The target is a bacterial TonB C-terminal domain-containing protein.

Target sequence: MLRHPDIQYFVLLKRVFKTTFDPIGALRAAFTNNQITRGSVETVLGVTLDAKGNLAELFVFKSSGISEYDQETLRTIRASAPFSTPPQKLLDAEGVIRMSWTFTVYL

Starting nanobody, numbered sequentially along the chain: QVQLVESGGGPVEAGGSLRLSCAASGRTRSIYAMAWFRQAPGKEREFLSVLFWSTGETSIADSVKGRFTMSRDPAKITVYLQMNGLKPEDTAVYYCAALRRPRGDLGGFNYNGFDWGQGTQVTVSS

Here is the predicted structure of the unmutated complex.
């Protein structure tokens, strides 16, 4: 299946995150302490890369309510840096790409 | 792309109140959530609140819970941040963000972009 070139960049990033992300350990204590009250755990991150694929900004848009899980999502982004060079067309006027990434684990 | 314009900032005395507005335009049907952040000079941007567009549900950061509340006017595609009991440490540029509807797969990862507004300055004097 052919994909639009812009979508391919995000698919590459997703593959790196999927390889790096290890939520089981991060959730073990929350599971033991009955902190998980929903069918899923979700963190939404803001991720900004510069024109060379270096991480420029990283922050939490939405916490999962589980600090260890949020920290694992942040670790995943930091450990995956630096990223592949973004295609020029994805850069904004400031020369960066601003992405939101949602990390969801279904339980 | 969503364009965001913040307003309502300015000087205010400690203990006072301000109401910030953020009006969205452009591809607003793609909005999943809108959020407020702030940034003091030399510090990282701090999350304050988020509002999910489809339900109107909000979440407020613990650091401002009880003082700040977030609301919306869906007809104007505008969110508000009501700030009460302002303190000098609330002095910052306040930013609005719009999170666009995520695109995802069954693997529990999804992505989209987000847009920032230009910011509005709030200065709280003692």
């Amino acid at each position: 299946m052919l994909r639009h070139p812009d979508i391919q960049y995000f698919v590459l990033l997703k593959r790196v995150f999927k390889t790096t992300f290890d939520p089981i350990g991060a959730l073990r204590a929350a599971f033991t302490n009955n902190q998980i009250t929903r069918g899923s755990v979700e963190t939404v991150l803001g991720v900004t890369l510069d024109a060379k694929g270096n991480l420029a900004e990283l922050f939490v848009f939405k916490s999962s309510g589980i600090s260890e899980y949020d920290q694992e999502t942040l670790r995943t982004i930091r450990a995956s840096a630096p990223f592949s060079t973004p295609p020029q067309k994805l850069l904004d006027a400031e020369g960066v790409i601003r992405m939101s990434w949602t990390f969801t684990v279904y339980l | 792309q969503v364009q965001l314009v913040e307003s309502g900032g300015g000087p205010v005395e400690a203990g006072g109140s301000l109401r910030l507005s953020c009006a969205a335009s452009g591809r607003t049907r793609s909005i999943y959530a809108m959020a407020w952040f702030r940034q003091a000079p030399g510090k990282e941007r701090e999350f304050l609140s988020v509002l999910f567009w489809s339900t109107g549900e909000t979440s407020i950061a613990d650091s401002v819970k009880g003082r700040f509340t977030m609301s919306r006017d869906p007809a104007k595609i505008t969110v508000y941040l009501q700030m009460n009991g302002l303190k000098p440490e609330d002095t910052a540029v306040y930013y609005c963000a719009a999170l666009r509807r995520p695109r995802g797969d069954l693997g529990g990862f999804n992505y989209n972009g987000f847009d920032w507004g230009q910011g509005t300055q709030v200065t709280v004097s003692s």

All structures and binding effects described here are computed predictions, not measurements.

The first candidate carries L99P/F109L, both in the nanobody's CDR3. L99 rests against target F61, while F109 lies among target K14, F17, K18, F21 and F103. It ranks worse than the starting design, which remains the baseline. No reliable binding pose emerges. Leucine may cover too little of the surface under F109, or proline may distort the backbone, but the two effects cannot be separated.

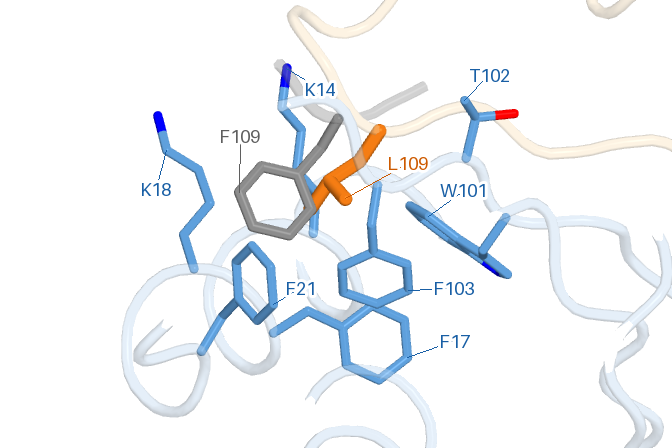
F109L beside target K14, F17, K18, F21 and F103, with the old side chain in gray, the new one in orange and target residues in blue. Throughout, dashed lines are the polar contacts of just the one model drawn; the text goes by what most predictions agree on, which may be fewer bonds.

L99F/Y111F enlarges the leucine next to target F61 and removes the hydroxyl from Y111, which contacts target F10 and W101. The pair ranks lower. Its placement on the target is uncertain, so although a ring at 99 could cause crowding, neither mutation can be singled out.

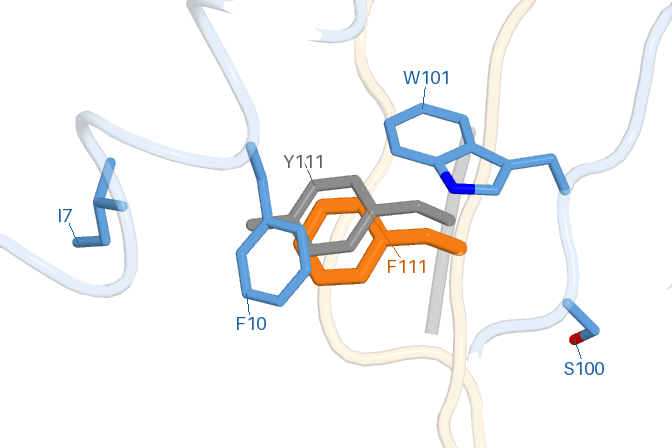
Y111F with target I7, F10, S100 and W101.

G113N adds a polar side chain to a CDR3 glycine that only grazes target R98, M99 and S100. This candidate ranks worse, and the model cannot dock it convincingly. Glycine can adopt backbone angles that are costly for other residues, so it may matter here despite making little contact.

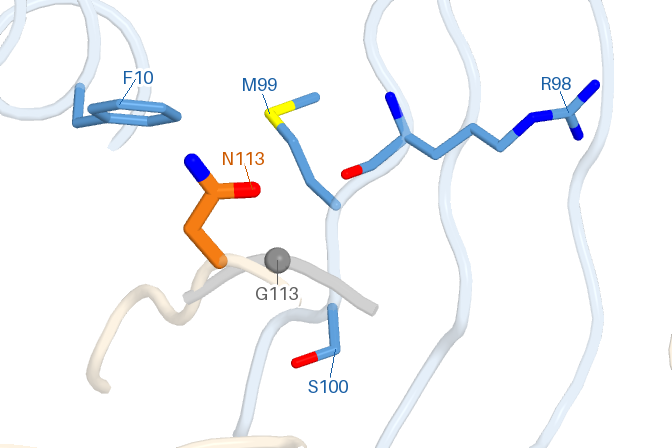
G113N near target F10, R98, M99 and S100.

G108S changes another CDR3 glycine, whose backbone hydrogen-bonds to that of target T104. The result is a lower rank, with no dependable pose. Serine could in principle make the same bond, so the cost may lie in the shape of the loop.

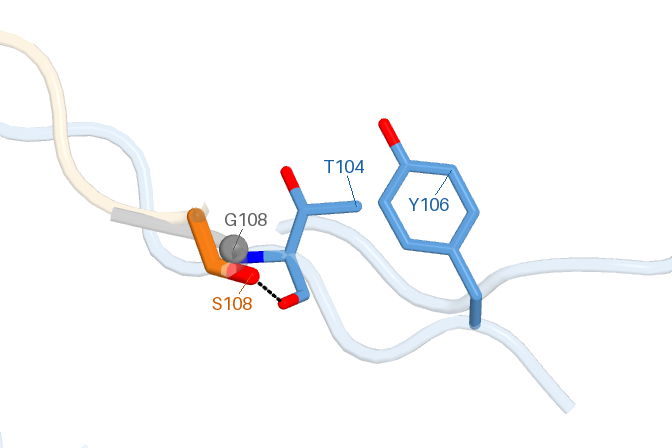
G108S alongside target T104 and Y106.

Next comes Y111F/N112G. Y111 sits against target F10 and W101, and N112 uses its backbone to hydrogen-bond with target S100. The candidate ranks far better and becomes the baseline. F111 and G112 preserve those interactions, while binder L106 gains contact with target V11 and framework W116 forms a hydrogen bond to target E57.

Phenylalanine may suit the nonpolar site by sparing it a hydroxyl, and glycine may let the chain settle against the target strand. Neither mutation is tested alone, and Y111F also appeared in a lower-ranked pair, so the credit belongs to the combination.

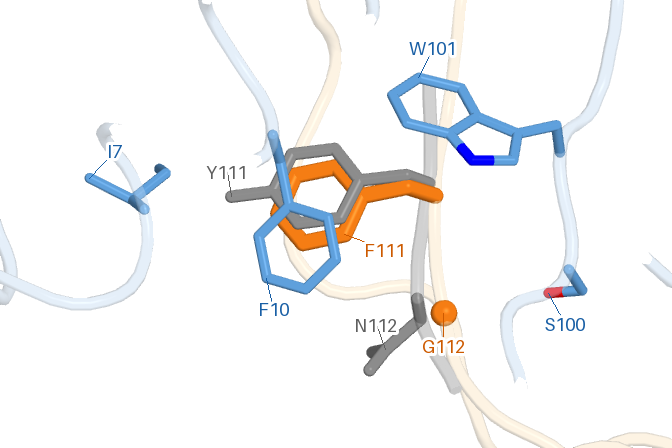
Y111F/N112G with target I7, F10, S100 and W101.

On this new baseline, F52L/F111L replaces two rings: CDR2 F52, which leans on target K62, and F111, which meets target F10 and W101. It ranks much lower. L52 has no lasting contact with the target. L111 keeps both partners and adds target M99, and binder L99 reaches target V44, but binder L106 loses target V11. Leucine probably replaces a flat aromatic face poorly at one or both sites.

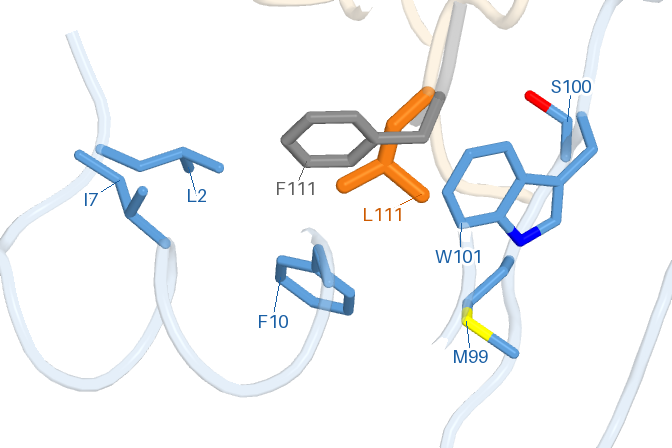
F111L among target L2, I7, F10, M99, S100 and W101.

G113F puts a large ring on the glycine that skims target R98 through S100. The ranking is far worse. F113 does find nonpolar partners in target F10 and I97, but binder A97, L106 and F114 lose target F61, V11 and G46, respectively. Binder A33 and F47 now meet target F61, and framework R45 approaches target R98, bringing two positive charges together. The ring seems to gain its contacts by shifting the rest of the nanobody.

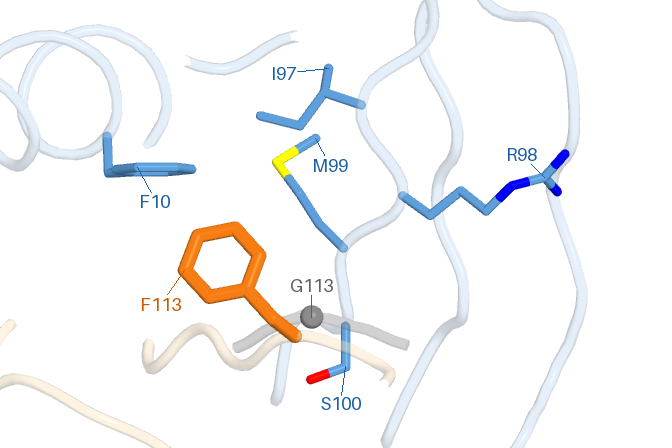
G113F with target F10, I97, R98, M99 and S100.

F114I alters the CDR3 residue that spans target G46, F59, F61, R98 and M99. It ranks well below the baseline. Isoleucine keeps target F61, R98 and M99 but no longer reaches G46 or F59. Binder F47 moves onto target F59 and F61, binder L106 leaves target V11 and W101, and binder R45 again nears target R98. The broad ring probably fills a space above target G46 that a shorter, branched side chain cannot.

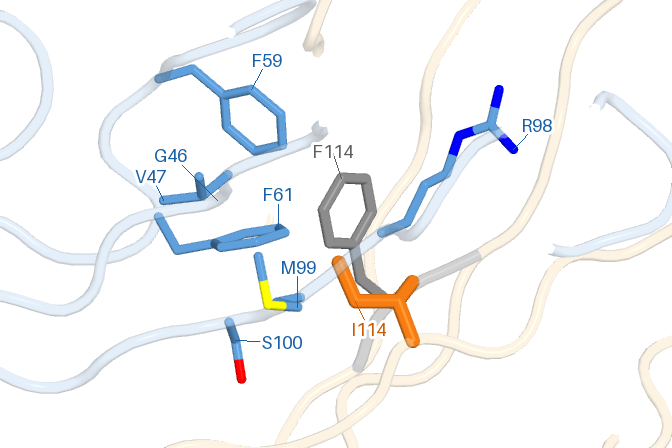
F114I against target G46, V47, F59, F61, R98, M99 and S100.

G108P/G113L replaces both the glycine bonded to target T104 and the one beside target R98 through S100. This combination ranks worse. P108 retains the backbone bond, L113 contacts target F10 and I97, and binder D105 gains a salt bridge to target K14. However, binder L106 loses target V11 and K14, and binder R45 comes close to target R98. The resemblance to G113F suggests that bulk at 113 displaces the binder, though proline may contribute.

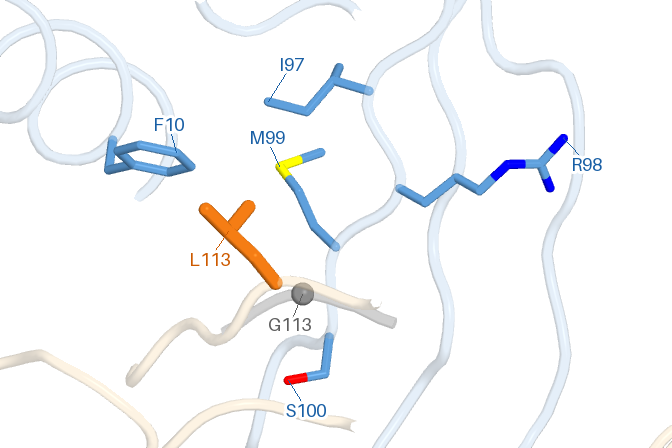
G113L near target F10, I97, R98, M99 and S100.

In G112R/G113A, side chains go onto the glycine that hydrogen-bonds to target S100 and onto its lightly touching neighbor. The candidate ranks far lower and yields no trustworthy complex. Arginine may be hard to accommodate beside the strand, and losing consecutive glycines could restrict the loop's shape.

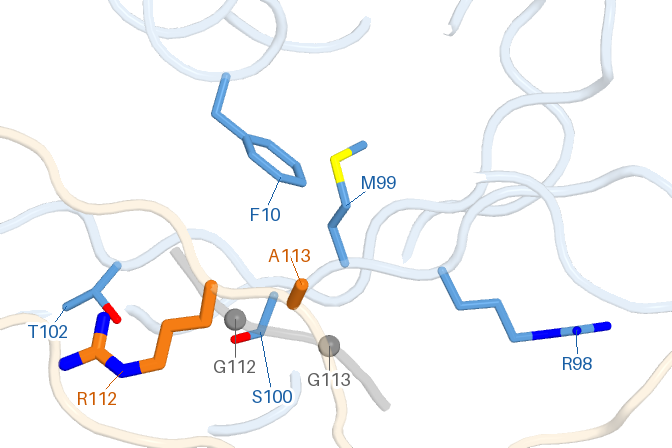
G112R/G113A with target F10, R98, M99, S100 and T102.

G113A/F114I adds a methyl group next to target R98 through S100 and removes the ring lying across target G46, F61, R98 and M99. It ranks much worse. A113 makes no consistent contact, I114 holds only target M99, and binder L106 comes away from target V11 and W101. Since F114I is costly by itself, this result says little about alanine.

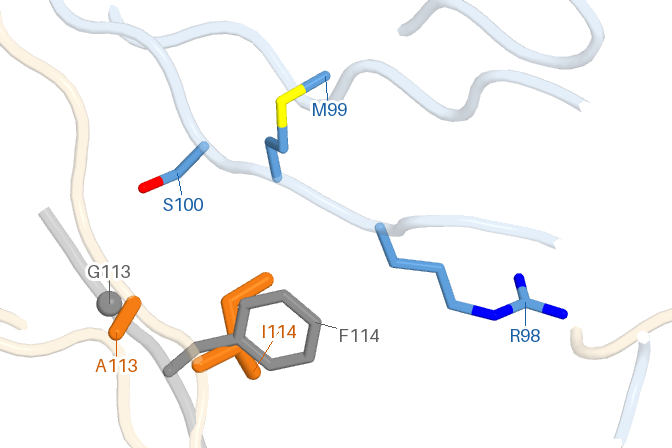
G113A/F114I near target R98, M99 and S100, with the baseline superimposed on the new pose.

L99S/L106K makes two CDR3 leucines polar. L99 touches target F61, and L106 nestles against target F10, V11, K14 and W101. The rank is far lower. S99 still meets target F61, but K106 leaves the helix and merely brushes target Y106. Binder F114 loses target F61, while binder Y32 gains a hydrogen bond to target E42. Lysine is plausibly a poor match for a greasy patch bordered by another lysine, although L99S may share the responsibility.

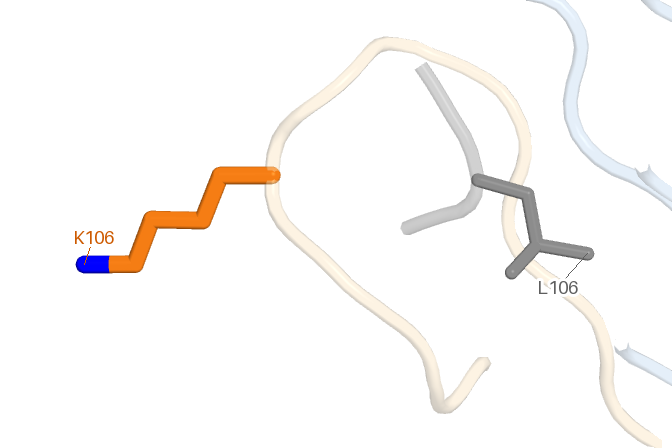
L106K, with the baseline superimposed on the new pose and no target residue in view.

L106Y/G113R enlarges both the leucine on the target's F10, V11 and K14 patch and the glycine near target R98. This pair also ranks far worse. Its binding geometry is unresolved, leaving crowding at either position, or repulsion between the new arginine and target R98, as possibilities only.

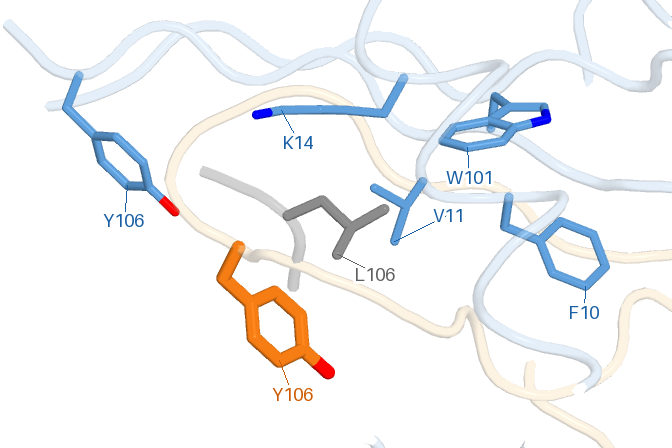
L106Y laid onto the baseline pose, with target F10, V11, K14, W101 and Y106.

L106F changes only the leucine that contacts target F10, V11, K14 and W101. It ranks much lower. The new ring makes just a glancing contact with target K14. Because phenylalanine is also hydrophobic, the site appears to select for leucine's size and shape, a reading consistent with the lysine and tyrosine candidates.

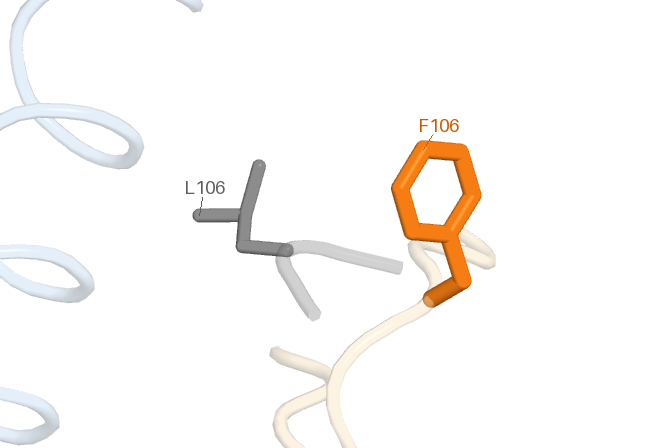
L106F, with the baseline superimposed on the new pose and no target residue in view.

L99Q/G112D places an amide at the leucine touching target F61 and a negative charge at the glycine bonded to target S100. The candidate ranks far below the baseline, and its pose is too uncertain to interpret. Burying either polar group could cost interactions with water that the target does not replace.

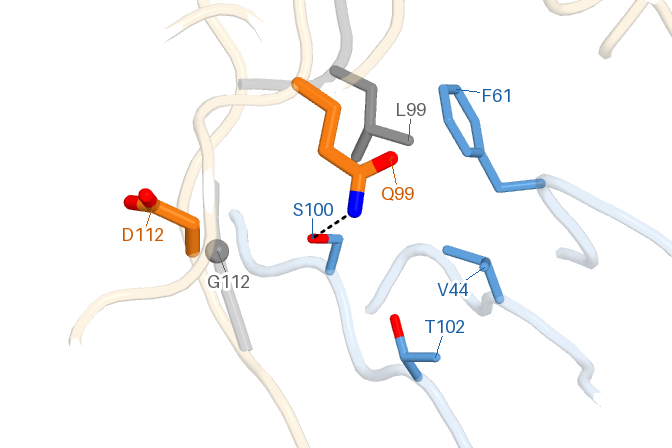
L99Q/G112D with target V44, F61, S100 and T102.

N110G removes the side chain from a CDR3 residue whose backbone hydrogen-bonds to that of target T102. It ranks higher and is carried forward with Y111F/N112G as the baseline. G110 keeps the bond, and binder L106 loses its contact with target W101. The contacts do not explain the gain, but glycine may make the strand-pairing geometry easier to adopt.

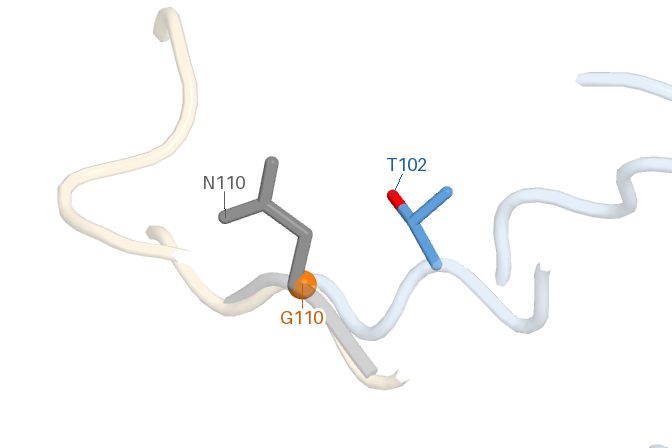
N110G next to target T102.

G113F is now applied to this baseline, where the glycine still only grazes target R98, M99 and S100. Again it ranks far worse. The ring reaches target L2, F10, I97 and M99, yet binder L106 loses target F10 and V11, binder A97 loses target F61, and binder R45 approaches target R98. As before, the added contacts appear to come at the expense of the overall fit.

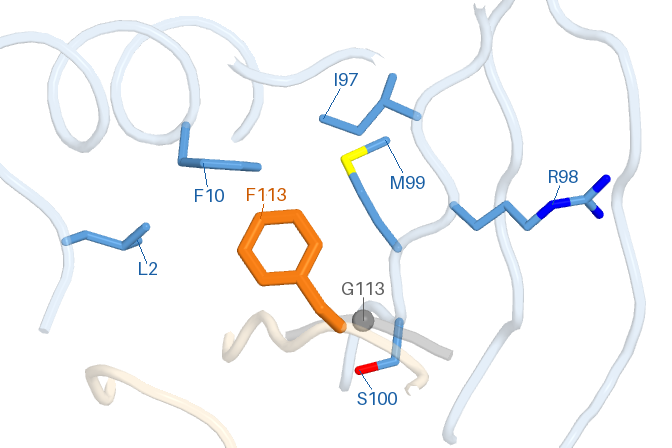
G113F among target L2, F10, I97, R98, M99 and S100.

P102G changes a CDR3 proline that has no persistent contact with the target. It ranks much lower. G102 makes none either, and binder L106 regains target W101, so the contacts offer no explanation. Proline restricts the backbone and may hold this long loop in a useful shape that glycine lets slip.

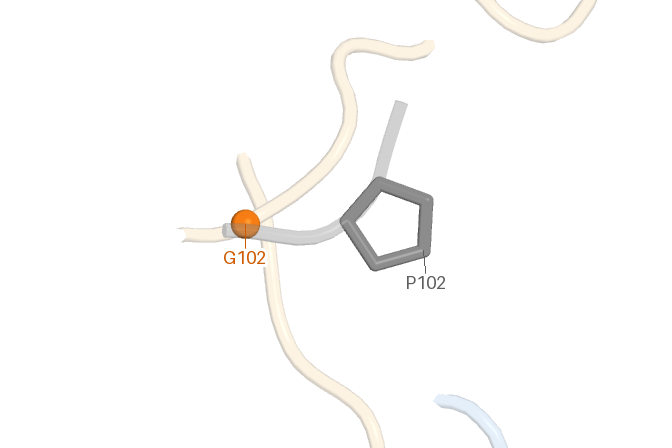
P102G, with no target residue near enough to be drawn.

The best design is N110G/Y111F/N112G, which ranks far better than the start and has a confidently predicted interface.

Final sequence: QVQLVESGGGPVEAGGSLRLSCAASGRTRSIYAMAWFRQAPGKEREFLSVLFWSTGETSIADSVKGRFTMSRDPAKITVYLQMNGLKPEDTAVYYCAALRRPRGDLGGFGFGGFDWGQGTQVTVSS

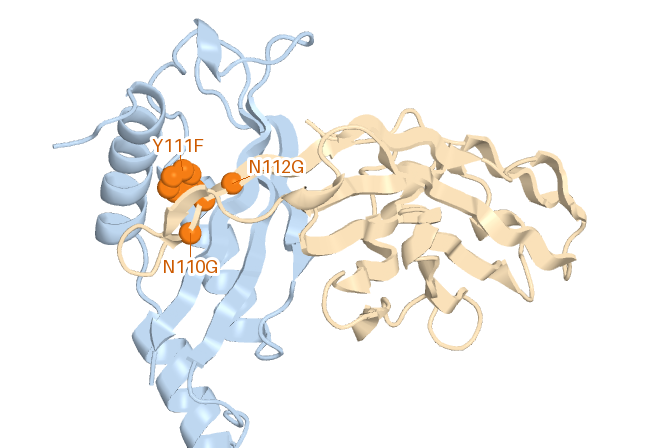
The whole final complex, with the target in pale blue, the nanobody in pale orange and the side chains that differ from the start as orange spheres.

For this target, the predictions favor a CDR3 that pairs with an exposed strand, with the backbones of binder 108, 110 and 112 hydrogen-bonding to target T104, T102 and S100. Glycine is the preferred residue among those tried at all three, though its benefit at 112 is seen only together with Y111F.

Between these glycines, aromatic side chains meet the target's helix and strand. Binder F109 lies against target K14, F17, K18, F21, W101 and F103, and binder F111 against target I7, F10 and W101. Position 106 favors leucine, fitted to target F10, V11 and K14. On the target's sheet, binder 114 favors phenylalanine over G46, F61, R98 and M99. Binder A35, F37, A97 and L99 provide nonpolar cover for target F61, binder F52 rests on target K62, and binder W116 contacts target F59 and R98 while hydrogen-bonding to E57.

The predictions also favor keeping binder G113 and P102, which probably shape the loop while hardly touching the target. They argue against adding a side chain at 113, putting a ring or a charge at 106, shrinking F114, or shifting the nanobody so that its R45 faces target R98. Evidence against polar residues at 99, charges at 112 and leucine at 52, 109 or 111 is weaker, because it comes only from paired mutations.